# Side-chain replacements in a minibinder against an MPN domain-containing protein

The starting design is a helical minibinder of 77 residues that rests mainly through its second and third helices on an MPN domain-containing protein from unclassified Acidobacteriota.

Target sequence: MKNSSTGIRVARAAIDAVVAHARAAAPDECCGLLIGTTDDIVAARPAWNAADDARRRYVVDPKDHFDGRRDARARGLEVVGFYHSHPRSPAAPSETDRAEASYDDYLYLIVGLAAEPPQVACFRLERGNFLEVPFVTVA

Starting design: MDGAIKRIIAIAREEAKSIEKGRNRKAALAVLDGVEEEFNVEYLRVVVKFIGKVQPGFRKEAKKLIRQLEKWERENS

In silico complex, binder last:
């Protein structure tokens, strides 16, 4: 894998879609898929939040995840991660996020609605640990 | 299909059937149907992880099944 010291690129449209989803879902957490390649997030694909307590946790619907992988692969892309929102807390992994994240090497984009404008941060899960990844927004 | 994979699918399907009737149960069973129609280890891993997240009593078993799938992948890739 390429050294991540250069950060990743995130499409403006993907950021806008994630924020819009987060606002529409509040006070529930929203979630979905990040579509792209190794260092690029090119799209966000919303997913059903299957959690029994969507105000405090997220669980990505397995059919949405399955379909997202198939659709991305057909286009020469991949599901490179998940996004989710924190309706009332910062854009940083919560204790629950840390305990429940299970896809090593995935990117996790978090939108925090406690601030206006919303805070957006990105992390990579490496051997069970969230490491913040700098990103730039591109057209 | 490999006997170890068949056992994992059977365990996952039995646990998916115990999910309360609704969207989560339907989604899990649909993915398992897809896996049985055309096996893909990634899809089986996705649904096993999901069942573990929505059925707390299955969480430890789900982790064991995931380790078995990882072992299978190393031996069959």
């Amino acid at each position: 894998m390429k050294n991540s010291s250069t950060g990743i690129r995130v499409a403006r449209a993907a950021i806008d879609a994630v924020v819009a989803h987060a606002r529409a879902a509040a006070p529930d957490e929203c979630c979905g898929l990040l579509i792209g390649t190794t260092d690029d997030i090119v799209a966000a694909r919303p997913a059903w939040n299957a959690a029994d307590d969507a105000r405090r946790r997220y669980v990505v619907d397995p059919k949405d995840h399955f379909d997202g992988r198939r659709d991305a692969r057909a286009r020469g892309l991949e599901v490179v991660g998940f996004y989710h929102s924190h309706p009332r807390s910062p854009a940083a992994p919560s204790e629950t996020d840390r305990a429940e994240a299970s896809y090593d090497d995935y990117l996790y984009l978090i939108v925090g609605l406690a601030a206006e404008p919303p805070q957006v941060a990105c992390f990579r899960l490496e051997r069970g640990n969230f490491l913040e990844v700098p990103f730039v927004t591109v057209a | 299909m490999d006997g170890a994979i068949k056992r994992i699918i059977a365990i996952a399907r039995e646990e998916a059937k115990s999910i309360e009737k609704g969207r989560n149960r339907k989604a899990a069973l649909a993915v398992l149907d897809g896996v049985e129609e055309e096996f893909n280890v990634e899809y089986l891993r996705v649904v096993v992880k999901f069942i573990g997240k929505v059925q707390p009593g299955f969480r430890k078993e789900a982790k064991k099944l995931i380790r078995q799938l990882e072992k299978w992948e190393r031996e069959n890739s």

At the center, binder residues A27, V31, Y43 and V46 cover a target helix bearing P62, K63, H65, F66 and R70, while binder F50 lies against target A50, V59 and P62. Binder R23 and N24 meet the target loop containing W48, and binder E42 pairs with target R69. Binder K49, K53 and R59 make hydrogen bonds to the target backbone at S102, E100 and A99, respectively.

All structures and outcomes here are computed, so they predict binding without measuring it. Each design is made from the running best, initially the starting design, and compared with it.

## The W48 loop and the central patch

Design 1 combines R23W and V46Q. In the running best, binder R23 lies against target W48, and binder V46 against target P62 and H65. The pair is strongly disfavored by the calculation, and the binder has no reliable placement. A polar glutamine may be ill suited to the valine's nonpolar contacts, but the two replacements cannot be judged separately.

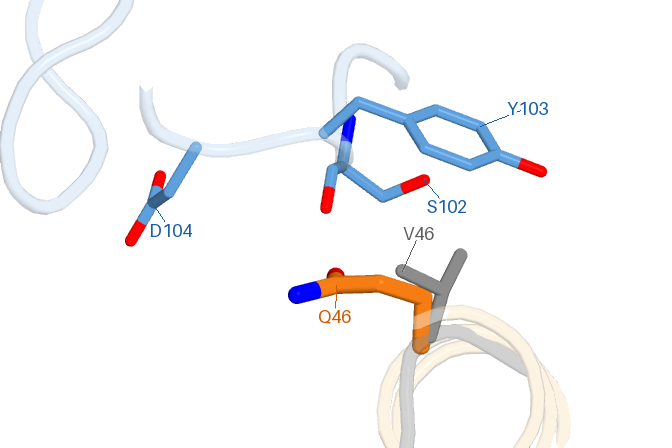
V46Q near target S102, Y103 and D104, with the old binder laid onto the new pose, the old side chain gray, the new one orange and target residues blue. Only one of the repeated predictions is pictured each time, with dashes for its possible hydrogen bonds; the discussion ignores those that don't recur across predictions.

Design 2 makes the single replacement N24E, at an asparagine that hydrogen-bonds to the backbone of target A50. Predicted binding is much weaker, and the new pose is uncertain. An amide can donate a hydrogen bond whereas a carboxylate cannot, so glutamate may be a poor partner for this stretch of backbone.

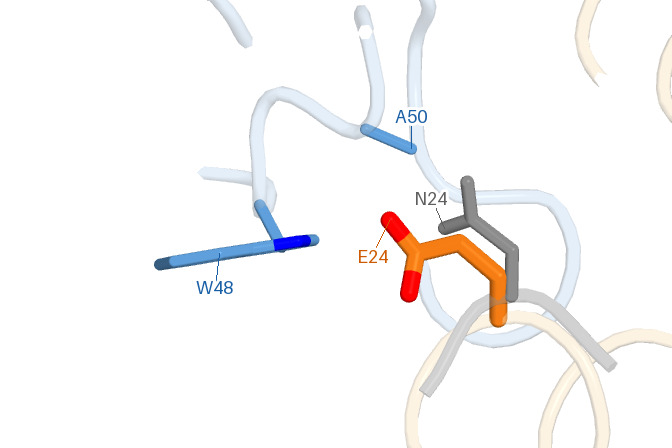
N24E with target W48 and A50.

Design 3 joins A27K to K53N. The alanine touches target P62, while the original lysine rests on target V59 and forms hydrogen bonds with R57 and E100. This design ranks far worse, with no dependable picture of the complex. Crowding beside the proline or lost reach at binder position 53 could each be responsible.

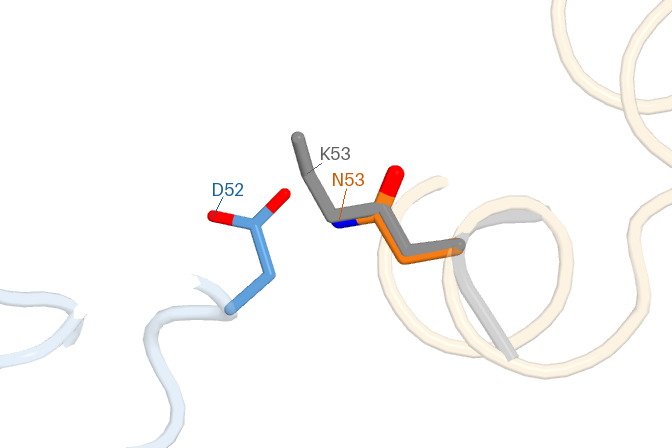
K53N near target D52, with the old binder laid onto the new pose.

Design 4 introduces R23Q alone, changing the side chain that lies on target W48. Predicted binding is weaker. Glutamine still touches W48, and binder V46 gains a contact with target Y103. Touching the tryptophan is apparently not enough: arginine's flat, positively charged end may suit the aromatic ring better than a neutral amide does.

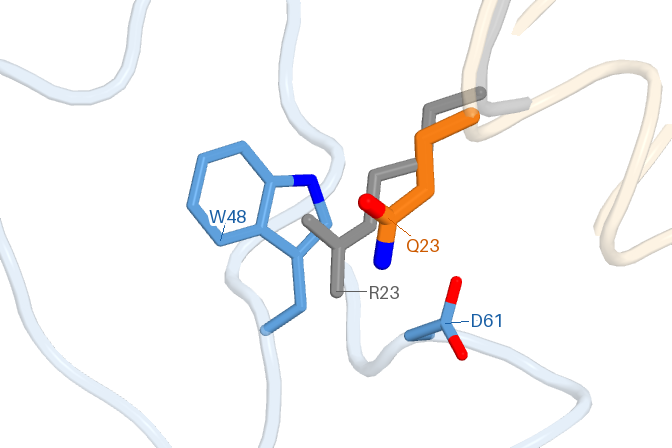
R23Q with target W48 and D61.

Design 5 pairs N24E with V31Y. The asparagine bonds to the backbone of target A50, and the valine sits among target P62, K63 and F66. The calculation strongly disfavors the combination.

The pose shifts, with the tyrosine keeping the valine's neighbors and the glutamate touching target A51 and forming a salt bridge with R57. Binder K21 and G22 now reach target D52, and binder R23 bonds to the backbone of target N49. However, binder F50 leaves target A50, and binder K53 leaves target V59 and E100. The new contacts seem a poor exchange for the old ones, and N24E has already proved costly alone.

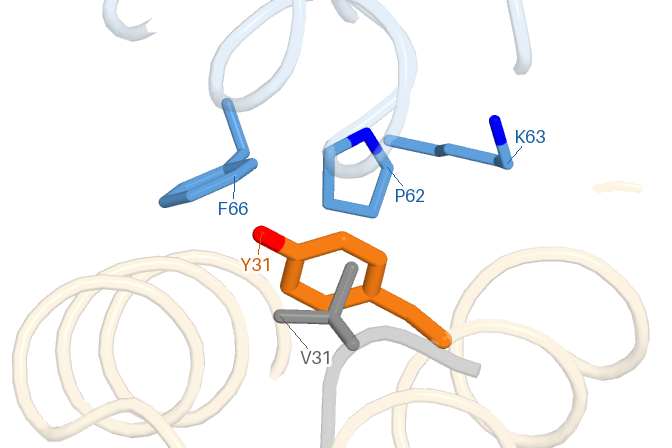
V31Y with target P62, K63 and F66.

## The surface around V59

Design 6 carries F50D, replacing the ring that contacts target A50, V59 and P62. It ranks far worse, and the model cannot place the binder with confidence. Aspartate probably fails both to fill the space and to repay the cost of burying a charge among nonpolar groups.

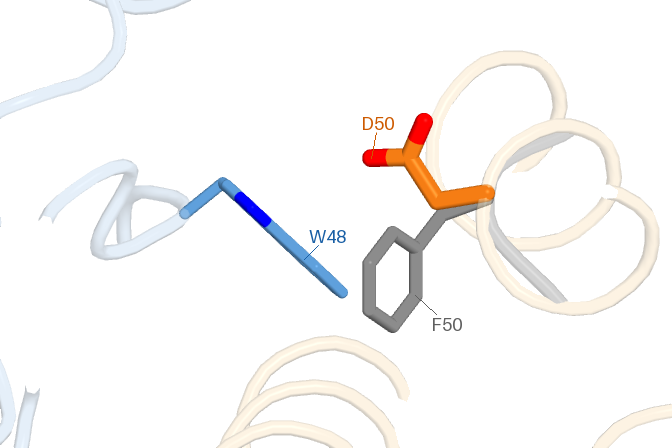
F50D near target W48, with the old binder laid onto the new pose.

Design 7 makes V54A, at a valine that only grazes target A50 and V59. Predicted binding becomes much weaker. The alanine has no persistent contact with the target. Such light contacts hardly explain so large an effect, although valine may also support the packing around binder F50, one helical turn away.

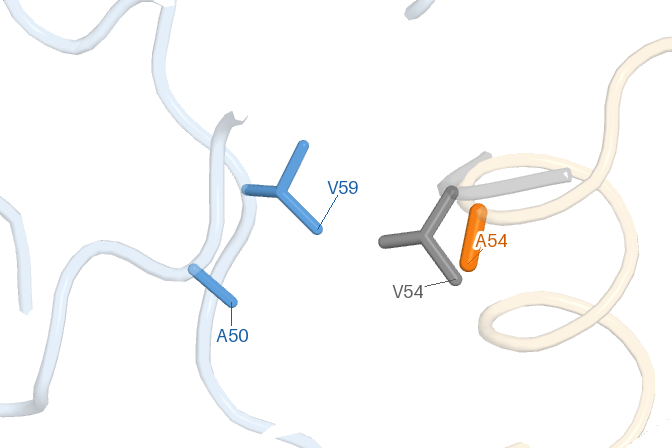
V54A with target A50 and V59.

Design 8 combines R23W, at the contact with target W48, and F50V, at the contact with target A50, V59 and P62. The result is heavily disfavored by the calculation, and no trustworthy pose emerges. Valine may be too small to stand in for phenylalanine, but the loss of the arginine could also account for the outcome.

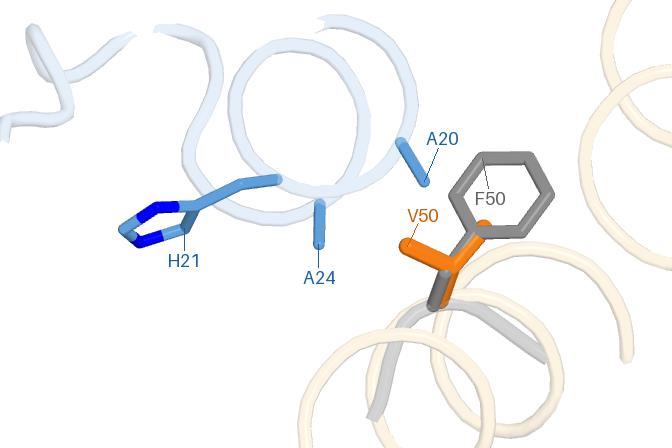
F50V near target A20, H21 and A24, with the old binder laid onto the new pose.

## The target helix and its flanks

Design 9 introduces E42D, shortening the acid that forms a salt bridge with target R69. The calculation favors it, and it becomes the running best, so D42 is carried forward. Aspartate keeps the same salt bridge. The shorter side chain may hold its charge more suitably in this setting, but the contacts themselves do not explain the gain.

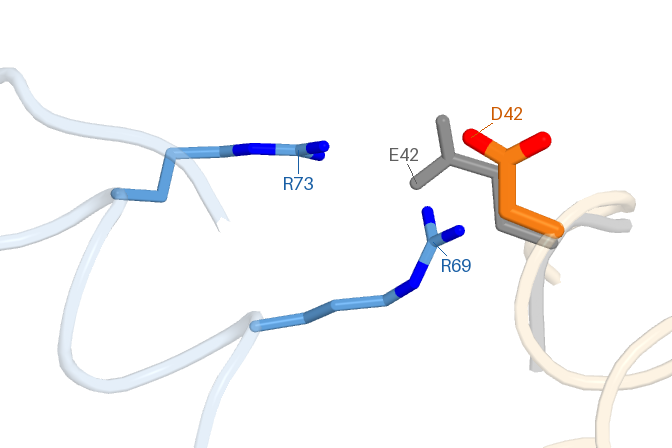
E42D with target R69 and R73.

Design 10 makes R23S, again at the arginine resting on target W48. Predicted binding is far weaker than for the running best. Serine makes no lasting target contact, and elsewhere binder A30 loses target K63 and binder Y43 loses target R70. Together with the milder loss for glutamine, this suggests that position 23 needs length to reach the ring and benefits further from arginine's charged end.

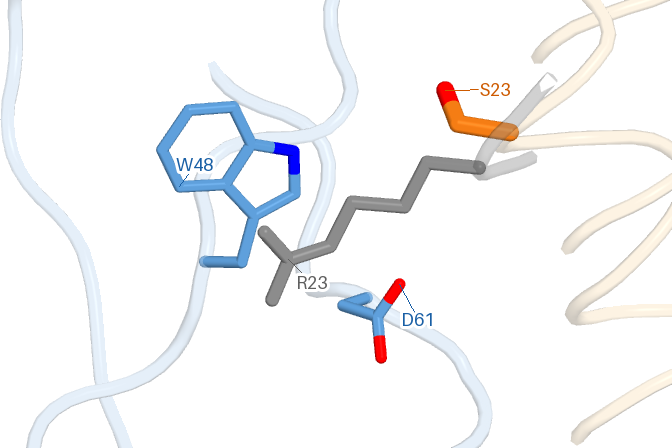
R23S with target W48 and D61.

Design 11 carries V31Y alone, at the valine nestled against target P62, K63 and F66. It ranks far worse, and its position on the target is unresolved. The tyrosine is thus disfavored even without N24E, probably because its ring is too bulky for a site that fits valine.

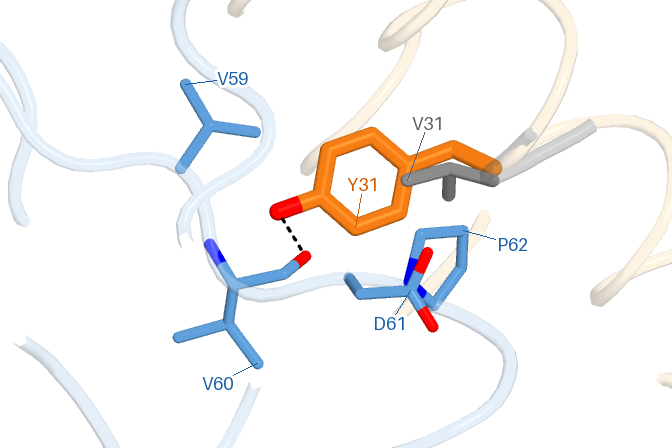
V31Y near target V59, V60, D61 and P62, with the old binder laid onto the new pose.

Design 12 combines E38T and K53H. The glutamate, in a binder loop, only brushes target R70, while the lysine contacts target V59 and bonds to the backbone of E100. The pair is disfavored by the calculation.

Threonine has no steady partner, and histidine touches V59 and E100 without the hydrogen bond. Binder D42 also loses its salt bridge to target R69, and binder Y43 its contact with target R70. Either the missing hydrogen bond or the removal of an acid near these arginines could contribute.

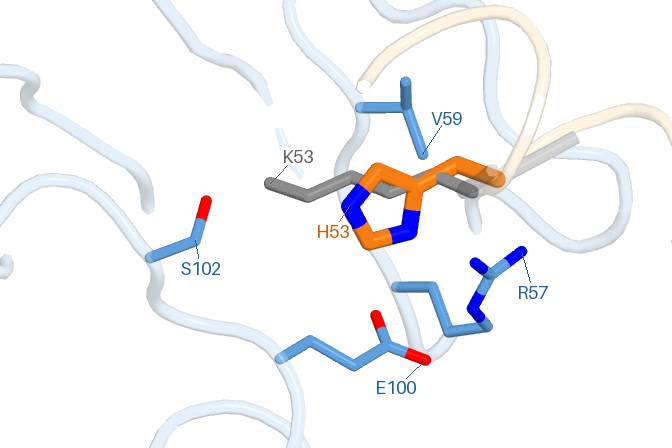
K53H with target R57, V59, E100 and S102.

Design 13 makes A28Q, where the alanine has only a glancing contact with target P62. Predicted binding is much weaker, and the complex cannot be modelled reliably. A likely reading is that a larger polar side chain has no room here, however little the alanine itself touches.

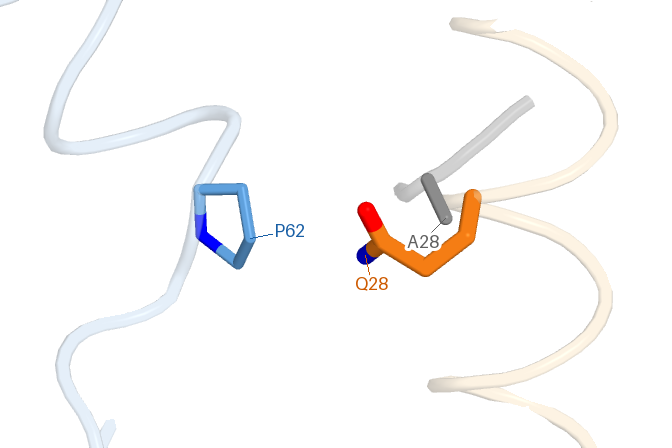
A28Q with target P62.

## The edges of the interface

Design 14 combines I51L in the binder's third helix with R59E in its fourth. Neither old residue has a steady target contact in the running best, although R59 bonds to the backbone of target A99 in the starting design. This design ranks far better and becomes the running best, with both replacements carried forward.

Neither new residue holds a contact with the target, and binder K53 loses its packing against target V59, so the contacts do not explain the gain. Altered packing or charge balance within the binder is possible, but neither replacement can be credited alone.

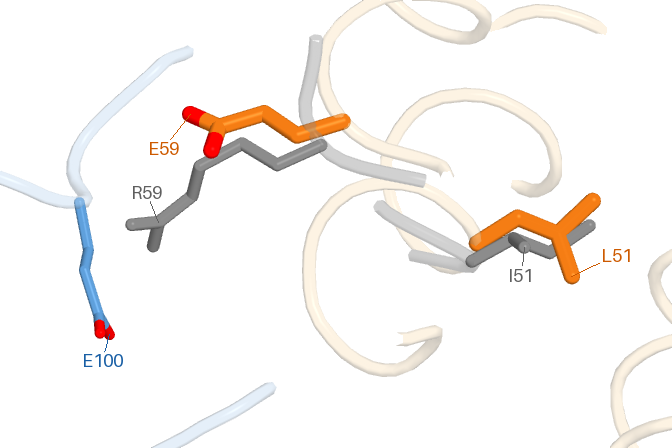
R59E and I51L with target E100.

Design 15 introduces N40K, at a loop asparagine that lightly touches target R73. Predicted binding is stronger, and K40 joins the running best. The lysine lies against R73 despite their like charges. Binder Y43 also gains a contact with R73, and binder K49 adds a hydrogen bond to target S102. These additions may outweigh the repulsion, which the nearby binder D42 could soften.

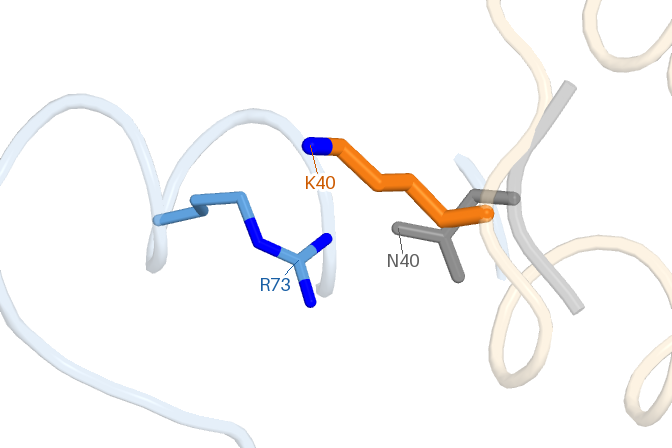
N40K with target R73.

Design 16 makes D42E, restoring the original residue where aspartate now lies against target R69 and forms salt bridges with R69 and R73. Predicted binding is essentially unchanged, and the running best keeps D42. Glutamate still touches R69 but bridges only to R73, and binder Y43 loses its packing on R73. The earlier advantage of aspartate therefore appears to depend on the surrounding sequence.

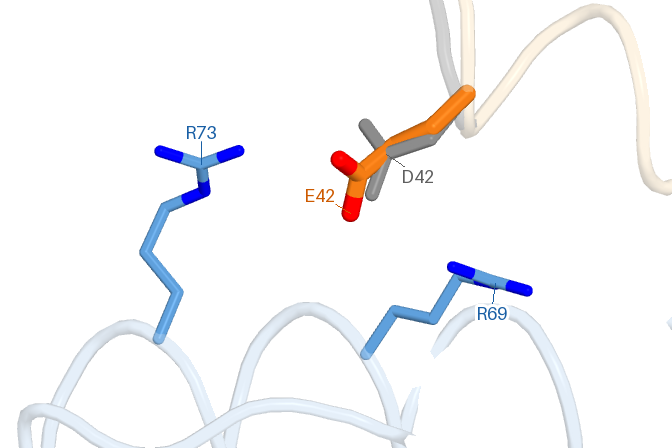
D42E with target R69 and R73.

## The interface as a whole

The best design overall is design 15, which carries N40K, E42D, I51L and R59E. It ranks far better than the start, and its interface is predicted with confidence.

Final design: MDGAIKRIIAIAREEAKSIEKGRNRKAALAVLDGVEEEFKVDYLRVVVKFLGKVQPGFEKEAKKLIRQLEKWERENS

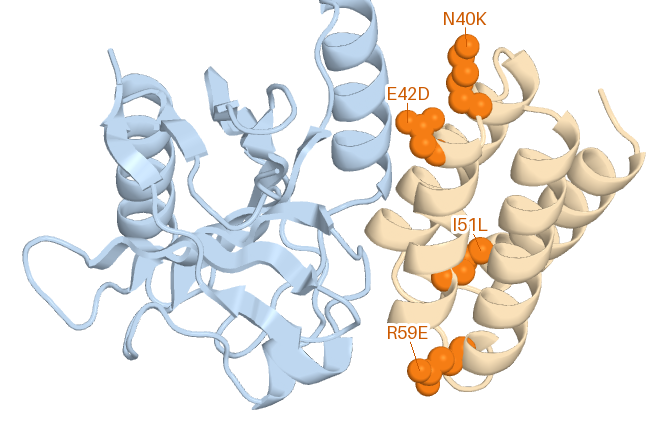
The whole final complex, with the target pale blue, the binder pale orange and the side chains that differ from the start as orange spheres.

The predictions favor a closely fitted nonpolar center over target V59, P62, H65 and F66. The binder supplies it with valines at 31 and 46, aromatic Y43 and F50, and alanines at 27 and 30, bordered by A28 and V54. Along the target's W48 loop, they favor arginine at binder position 23 and asparagine at 24. The long binder lysines K49 and K53 are retained, the first reaching target S102 and Y103 and the second resting on V59 again in the final complex.

Facing target R69, R70 and R73, the favored binder has E38 and either acid at 42 for salt bridges, with K40 alongside. L51 and E59 are favored as a pair, without steady target contacts. The predictions argue against added bulk at 28 or 31, an acid at 24 or 50, and shorter side chains at 23 or 54. Lysine at 27, glutamine at 46 and shorter residues at 53 also call for caution, although they are disfavored only in combination with other replacements.